# Nanobody design against a bacterial GDSL-like lipase/acylhydrolase

Target, a GDSL-like lipase/acylhydrolase: MLVREACVFGDSIARGVILDDQGSYKPLKDCFASLAAEELGVALINKARFGCTIAKGREIIERTLDRFLGKSKEPVFDYVFLEFGGNDCDFRWDEISVRPHAQHLPATPPELFVKHYSEVIEELRARGLKPILLTLPPLVAERYFAWFTRTGLDQEAILMWLGDVEFIYRWHESYSCLVWEIGEKYDAPVIDIRKSFLEQRNYQRFLCKDGIHPNVEGHSLIKAEIVAFARQHLVES

Starting nanobody: QVQLQESGGGLVQPGGSLRLSCAASGSISGLWTLGWYRQPPGKQREWVATIIRSGVLRYADSVKGRFAISRDNAKNTVYLQMNDLKPEDTAVYYCNAGDRFFASWGQGTQVTVSS

The two are predicted to dock like this:
Amino acid sequence: MLVREACVFGDSIARGVILDDQGSYKPLKDCFASLAAEELGVALINKARFGCTIAKGREIIERTLDRFLGKSKEPVFDYVFLEFGGNDCDFRWDEISVRPHAQHLPATPPELFVKHYSEVIEELRARGLKPILLTLPPLVAERYFAWFTRTGLDQEAILMWLGDVEFIYRWHESYSCLVWEIGEKYDAPVIDIRKSFLEQRNYQRFLCKDGIHPNVEGHSLIKAEIVAFARQHLVES
Amino acid sequence: QVQLQESGGGLVQPGGSLRLSCAASGSISGLWTLGWYRQPPGKQREWVATIIRSGVLRYADSVKGRFAISRDNAKNTVYLQMNDLKPEDTAVYYCNAGDRFFASWGQGTQVTVSS
């Protein structure tokens, strides 16, 4: 039996971080990546990091490739799963709280997000690896707004800048759209985990109380989508 | 993640002053908010004051003009200067610091204002 390895890069979602009932972030042992890898019989190398943007992810990818592949070695793993955007699209809410009438940019503006993501894809392919992109799980705007303002930010000021709380959701969704556009441009497979959530009548139940991290059931939902995709598109025929 | 420890509480007469300190185990300069909360006897914890990372200060209406929050990044310490204290300021005072994901709380320091 031939055992293959897969590598995942991404943020806290791919790392398997959940928010528990006590309000603490914990790694979930049976996160979607671990469960999917176990079900598919693939060894997993998980390089996802809490709070990671595409720019930081690119640094981690470069370091990982140098360590595992070297200049002339064959790839240790064939597929590389990429899960970025959630931190890139986020704002300095502390700055918005004090200057709600000013212009504010996300951590990674759309053009730079596309640029970094594109370069990551090119670098992986130059090394003979096969990038697979993940869309973002949708967030729950009201929960996230309550969560990030809980330490004393000015909710009224931030809401004034937002226009309405659901801008948080729409802006986040626009980065899933960017992931799709990048996948189409590079003819790279995209696993649409966002759609798996949006098809649920009450997708909010799959997210932690911070409104941004999938809970245990949300991880199961993501795992099912990844397994289905892999069996349909990644198993040899 | 950062550990917080309050000090400076005690018994004081109405009209008196106290200065609370909050020592952090690590750097506070990068956090979004540094703040003070209080829990009066038999009541819910309530917000008192916040320093936003930018330096902007915010106060609850009940303490505005009487309390002053400040910080010393070199010492990783947050302060609450409390003046013109009133019996209704009696509470356990908690230091809080955080960002988008994390919030740390101190263990609290008792402030009692009684004649």

The site comprised a largely helical stretch from target Asp90 to Val98, a helix and loop from Tyr144 to Asp154, and a patch formed by Tyr25, Phe50, Ile212 and His213. The nanobody's CDR1 and CDR2 lay against the first two regions, while CDR3 also reached the patch.

The structures and binding effects described here are plausible, but all were predicted and none measured. Numbering is sequential along each chain, without an antibody scheme. Every edit was made in the nanobody, and each variant was compared with its parent, the best design up to that point.

## 1. Gly98Ala

Gly98 in CDR3 only grazed target Thr151. With alanine there, predicted affinity was essentially unchanged, and the parent was kept. The new methyl group rested against Thr151, but nanobody Thr33 lost its hydrogen bond to that residue, so the two effects may have cancelled.

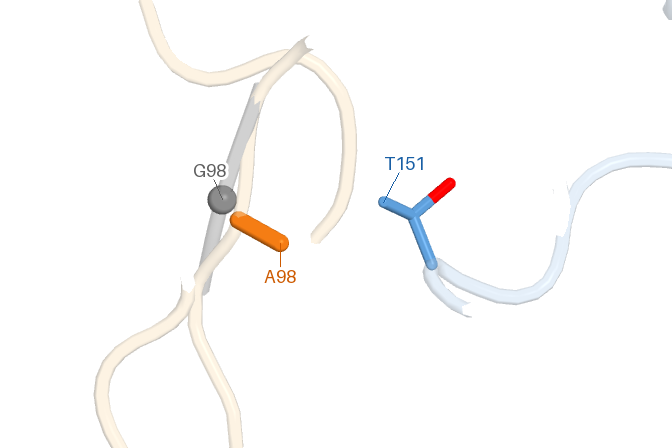
Gly98Ala beside target Thr151, with the old side chain in gray, the new in orange and target residues in blue. Dashes in these pictures mark polar contacts in a single prediction; some don't hold up in repeat predictions, and the text doesn't count them.

## 2. Ile52Leu, Ser54Ala, Phe102Tyr and Ala103Asp

In CDR2, Ile52 lay against target Asp94 and Val98, and Ser54 skimmed Val98. In CDR3, Phe102 contacted target Tyr25 and Phe50, while Ala103 brushed Arg150 and Thr151. The combination decreased predicted affinity and was dropped.

Leu52 exchanged target Asp94 for Leu153, Ala54 and Tyr102 kept their predecessors' contacts, and Asp103 met Thr151 and formed a salt bridge with Arg150. These contacts did not explain the loss, and no single edit could be blamed.

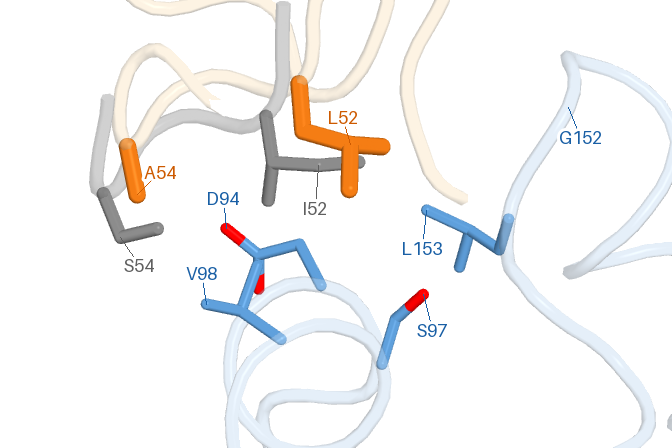
Ile52Leu and Ser54Ala with target Asp94, Val98 and Leu153.

## 3. Ile52Gly, Ser54Ala, Val56Leu and Gly98Ala

Ile52 sat against target Asp94 and Val98, and Val56, also in CDR2, against Val98. Ser54 and Gly98 made only glancing contact with Val98 and Thr151, respectively. Predicted affinity increased greatly, and this variant became the parent.

Gly52 had no stable contact, but Leu56 spanned target Ser97, Val98 and Leu153. Ala54 met Glu95, Ala98 met Thr151, and nanobody Trp32 gained target Phe148, although Thr33 again lost its hydrogen bond. Removing bulk at 52 may have let CDR2 settle with the longer leucine covering a hydrophobic surface, but the gain belonged to the four edits together.

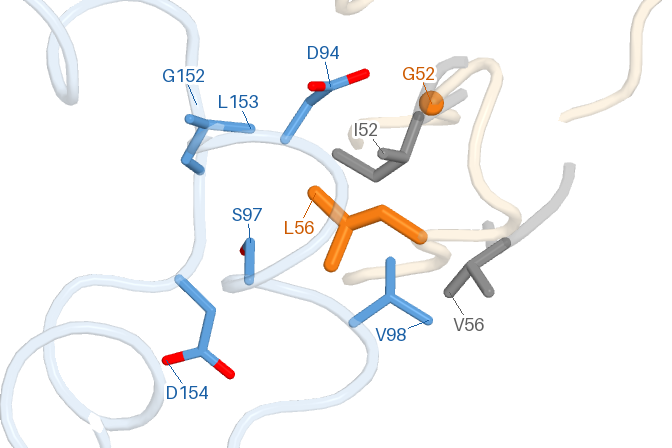
Val56Leu and Ile52Gly near target Asp94, Ser97, Val98 and Leu153.

## 4. Asp99Asn

Asp99 in CDR3 lightly touched target Arg150 and Thr151. Its replacement brought a large decrease in predicted affinity, and the parent stayed. The variant could not be placed reliably on the target. Asparagine is similar in size but neutral, so the negative charge may have complemented Arg150 or helped hold the loop's shape.

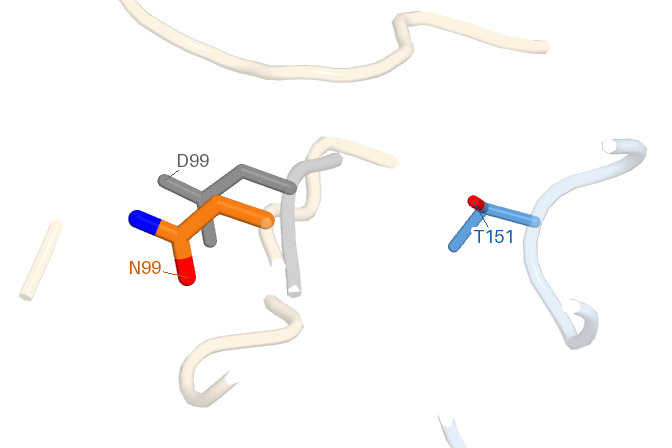
Asp99Asn beside target Thr151.

## 5. Leu34Val

Leu34 in CDR1 had no lasting contact with the target. Valine increased predicted affinity and was carried forward. It made no stable contact either, and nanobody Thr33 stopped packing against target Thr151. The contacts offered no explanation, though altered packing within the nanobody was a possibility.

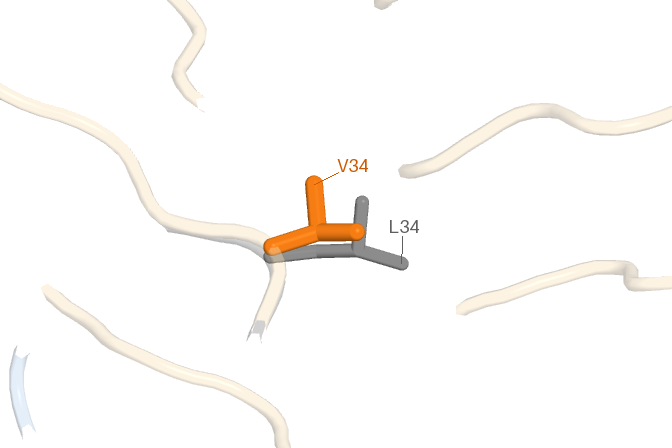
Leu34Val, with no target residue close enough to be drawn.

## 6. Arg53Lys and Ala103Pro

In this parent, Arg53 of CDR2 formed a salt bridge with target Asp94, while Ala103 had no regular partner. Predicted affinity decreased sharply, and neither edit was kept. No dependable binding geometry emerged. Lysine offers fewer hydrogen-bond donors than arginine and proline restricts the backbone, so either could have contributed.

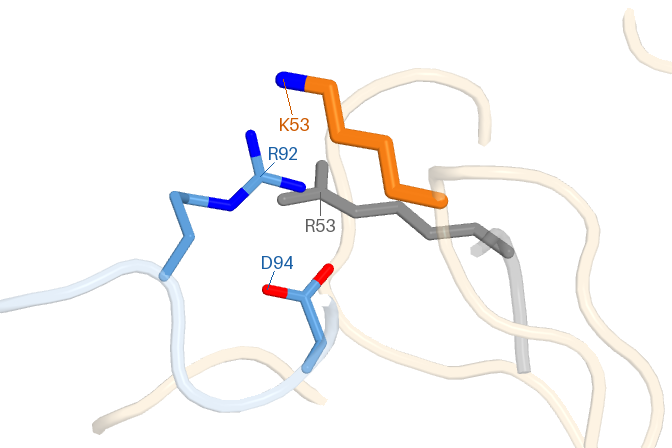
Arg53Lys near target Arg92 and Asp94.

## 7. Ala98Val

The methyl group of Ala98 rested on target Thr151. Enlarging it to valine caused a steep decrease in predicted affinity, so alanine remained. The modelled complex was too uncertain to assign contacts. Since glycine and alanine had both been tolerated, the space probably could not hold a branched side chain.

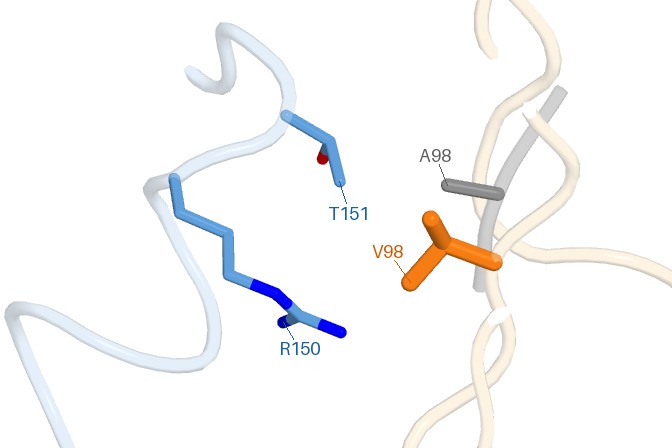
Ala98Val beside target Arg150 and Thr151.

## 8. Phe102Tyr and Ala103Ser

Phe102 lay against target Tyr25 and Phe50, and Ala103 made no persistent contact. Together the edits increased predicted affinity, giving a new parent.

Tyr102 left the aromatic pair and, like Ser103, only brushed target Arg150. Nanobody Phe101 also lost its backbone hydrogen bond to Arg150. The added hydroxyls may have suited exposed positions, but the contacts did not account for the gain. Tyr102 had also appeared in the unsuccessful second variant and could not be credited alone.

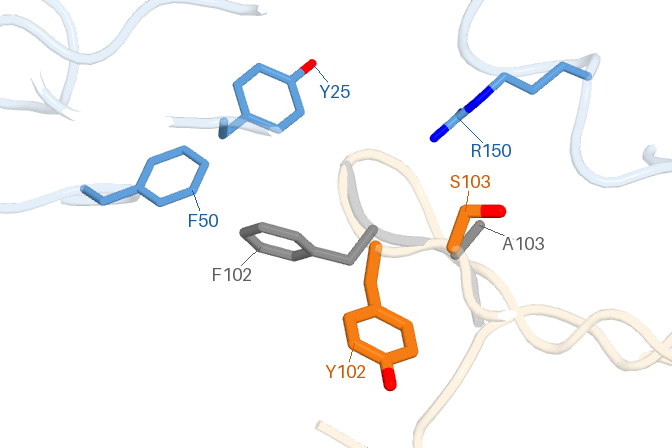
Phe102Tyr and Ala103Ser with target Tyr25, Phe50 and Arg150.

## 9. Arg53Lys and Leu56Val

Arg53 paired with target Asp94, and Leu56 bridged Val98 and Leu153. A large decrease in predicted affinity followed, and the parent was retained.

Lys53 preserved the salt bridge but lay near the like charge of target Arg92, while Val56 reached only Val98. Nanobody Ala54 lost target Glu95, Arg58 lost Leu153, and Arg100 lost its hydrogen bond to Asn87. Repulsion, reduced hydrophobic coverage or both may have been responsible.

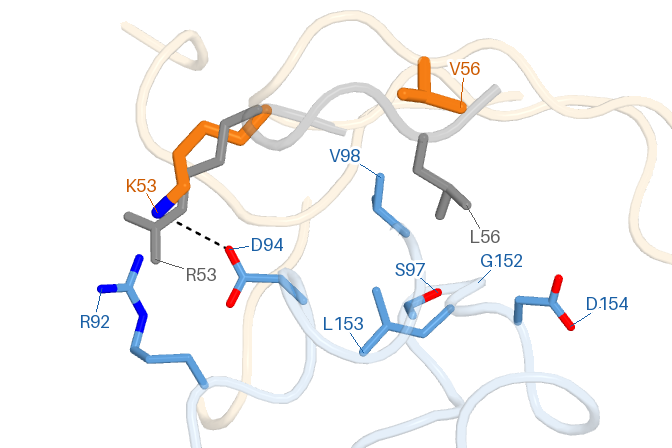
Leu56Val and Arg53Lys with target Arg92, Asp94, Val98 and Leu153.

## 10. Arg58Thr

Arg58 in CDR2 hydrogen-bonded to the backbone of target Gly152 and lay along Leu153 and Asp154. Threonine decreased predicted affinity substantially and was rejected. The variant's position on the target was uncertain, but so short a side chain probably could neither reach that backbone nor cover the loop.

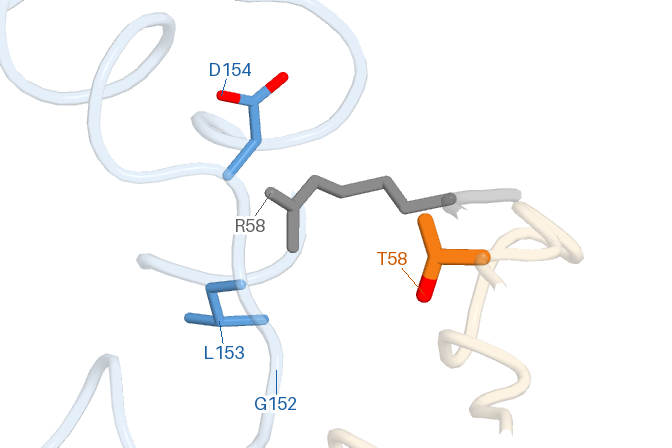
Arg58Thr beside target Gly152, Leu153 and Asp154.

## 11. Leu56Val

Leu56, which contacted target Val98 and Leu153, was here changed alone. Predicted affinity decreased steeply, and leucine stayed.

Val56 kept only Val98. Nanobody Thr50, Ala54 and Arg58 also lost their packing against target Gly152, Glu95 and Leu153, respectively. Leucine's extra reach apparently seated much of CDR2. This edit was thus sufficient for a large loss, leaving the role of Lys53 in the ninth variant unresolved.

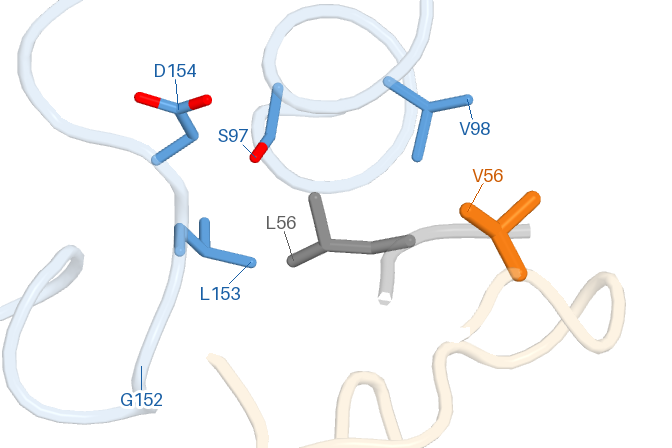
Leu56Val with target Val98, Gly152 and Leu153.

## 12. Arg58Tyr

Arg58 ran along target Leu153 and Asp154 and donated a hydrogen bond to the Gly152 backbone. With tyrosine, predicted affinity showed a large decrease, and the parent stood. No trustworthy complex was obtained. Because small and large neutral replacements had both fared badly, the position probably depended on arginine's flexible reach and charged, hydrogen-bonding tip.

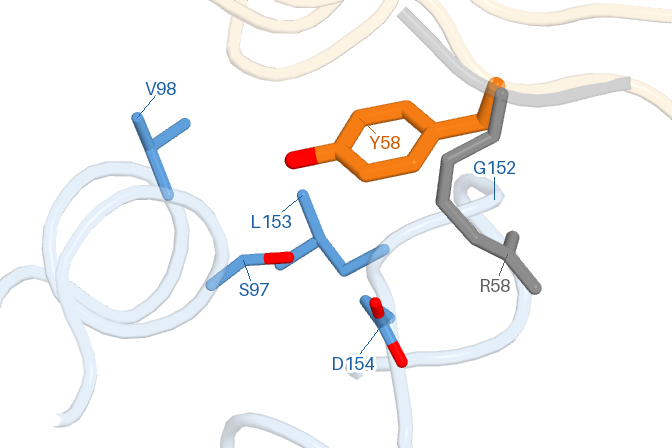
Arg58Tyr laid onto the parent's pose, near target Gly152, Leu153 and Asp154.

## 13. Ala54Phe

Ala54 sat against target Glu95. Phenylalanine was not adopted, as predicted affinity decreased greatly. The ring contacted both Asp94 and Glu95, but nanobody Leu56 and Arg58 lost target Leu153, and Thr50 lost Gly152. A bulky nonpolar group against two acidic residues probably pushed CDR2 away from that loop.

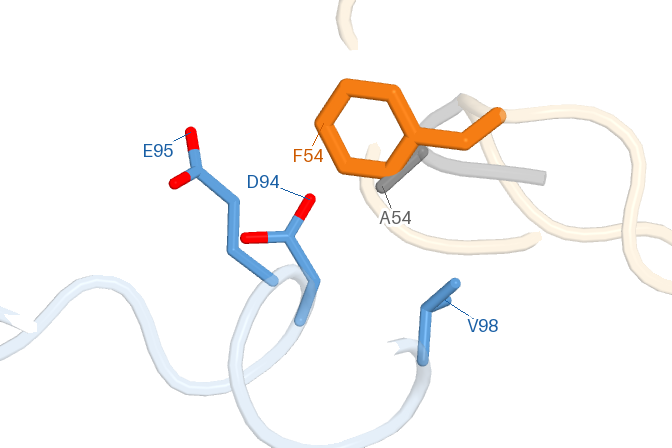
Ala54Phe with target Asp94, Glu95 and Val98.

## 14. Thr33Val

In this parent, Thr33 of CDR1 hydrogen-bonded to the backbone of target Thr151. Valine decreased predicted affinity, so threonine was kept.

Val33 packed against Thr151 without the hydrogen bond. Nanobody Trp32 lost contact with target Thr151, Thr50 with Gly152, and Arg58 with Leu153. As valine and threonine are nearly the same shape, the hydroxyl was the likely difference.

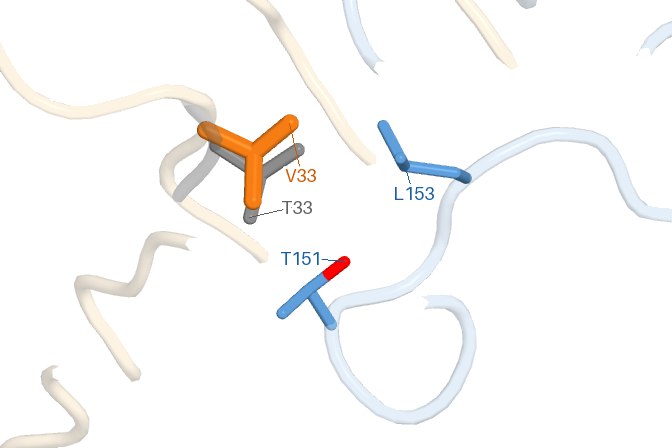
Thr33Val beside target Thr151 and Leu153.

## 15. Arg58Tyr, Asp99Leu, Tyr102Trp and Ser103Thr

Arg58 engaged target Gly152 through Asp154. Asp99 grazed target Arg150 and Thr151, and Tyr102 and Ser103 each skimmed Arg150. The set produced a large decrease in predicted affinity and was discarded.

The binding mode could not be resolved. Arg58Tyr had been very costly alone, as had an earlier removal of the charge at 99, so little could be learned about Trp102 or Thr103.

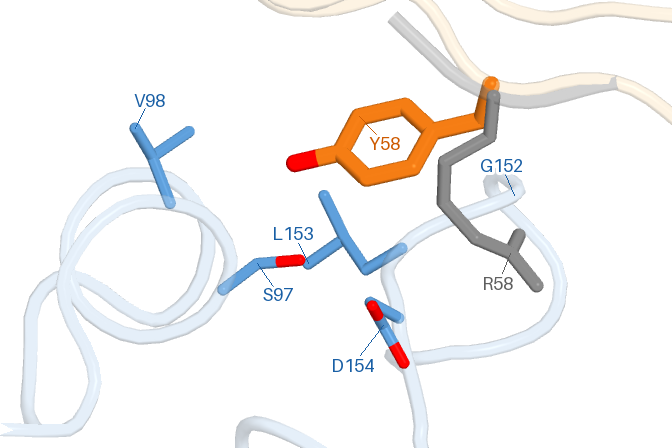
Arg58Tyr laid onto the parent's pose, with target Val98 and Gly152 through Asp154.

## The best design

The eighth variant was the best overall, carrying Leu34Val, Ile52Gly, Ser54Ala, Val56Leu, Gly98Ala, Phe102Tyr and Ala103Ser. Its predicted affinity was far above that of the start, and its interface was modelled with confidence.

Final nanobody: QVQLQESGGGLVQPGGSLRLSCAASGSISGLWTVGWYRQPPGKQREWVATIGRAGLLRYADSVKGRFAISRDNAKNTVYLQMNDLKPEDTAVYYCNAADRFYSSWGQGTQVTVSS

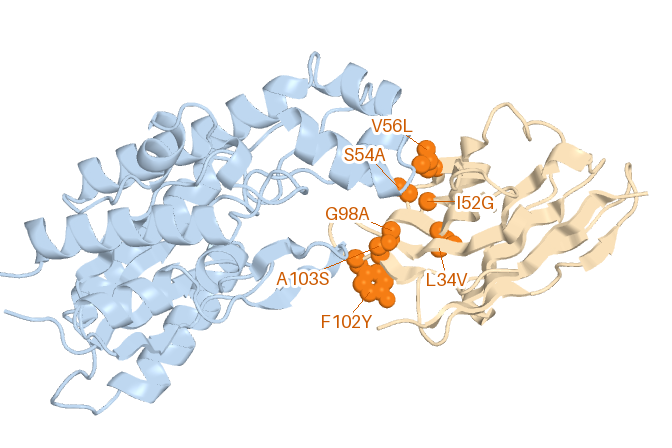
The final complex, with the target in pale blue, the nanobody in pale orange and side chains that differ from the start as orange spheres.

## What this target wants from a binder

The predictions favored close coverage of target Thr151 through Asp154. The best-supported nanobody choices were leucine at 56 to bridge target Val98 and Leu153, arginine at 58 to reach the Gly152 backbone, and threonine at 33 to bond with the Thr151 backbone. They also favored small residues at 54 and 98, aspartate at 99 and valine at 34. Gly52, Tyr102 and Ser103 succeeded only in combinations, and Arg53, paired with target Asp94, was never changed alone.

Three unedited nanobody residues carried much of the remaining modelled interface. Trp32 covered target Trp93, Asp94, Phe148, Thr151 and Leu153. Arg100 formed a salt bridge with Asp90, hydrogen bonds with Asn87 and Tyr144, and backbone hydrogen bonds with Trp147 and Arg150. Phe101 lay against Tyr25, Phe50, Ile212 and His213.

The predictions argued against adding bulk at 54 or 98, shortening 56, neutralizing 58 or 99, and removing the hydroxyl at 33. They tended to favor edits that kept neighboring contacts intact over those that gained a local contact at their neighbors' expense.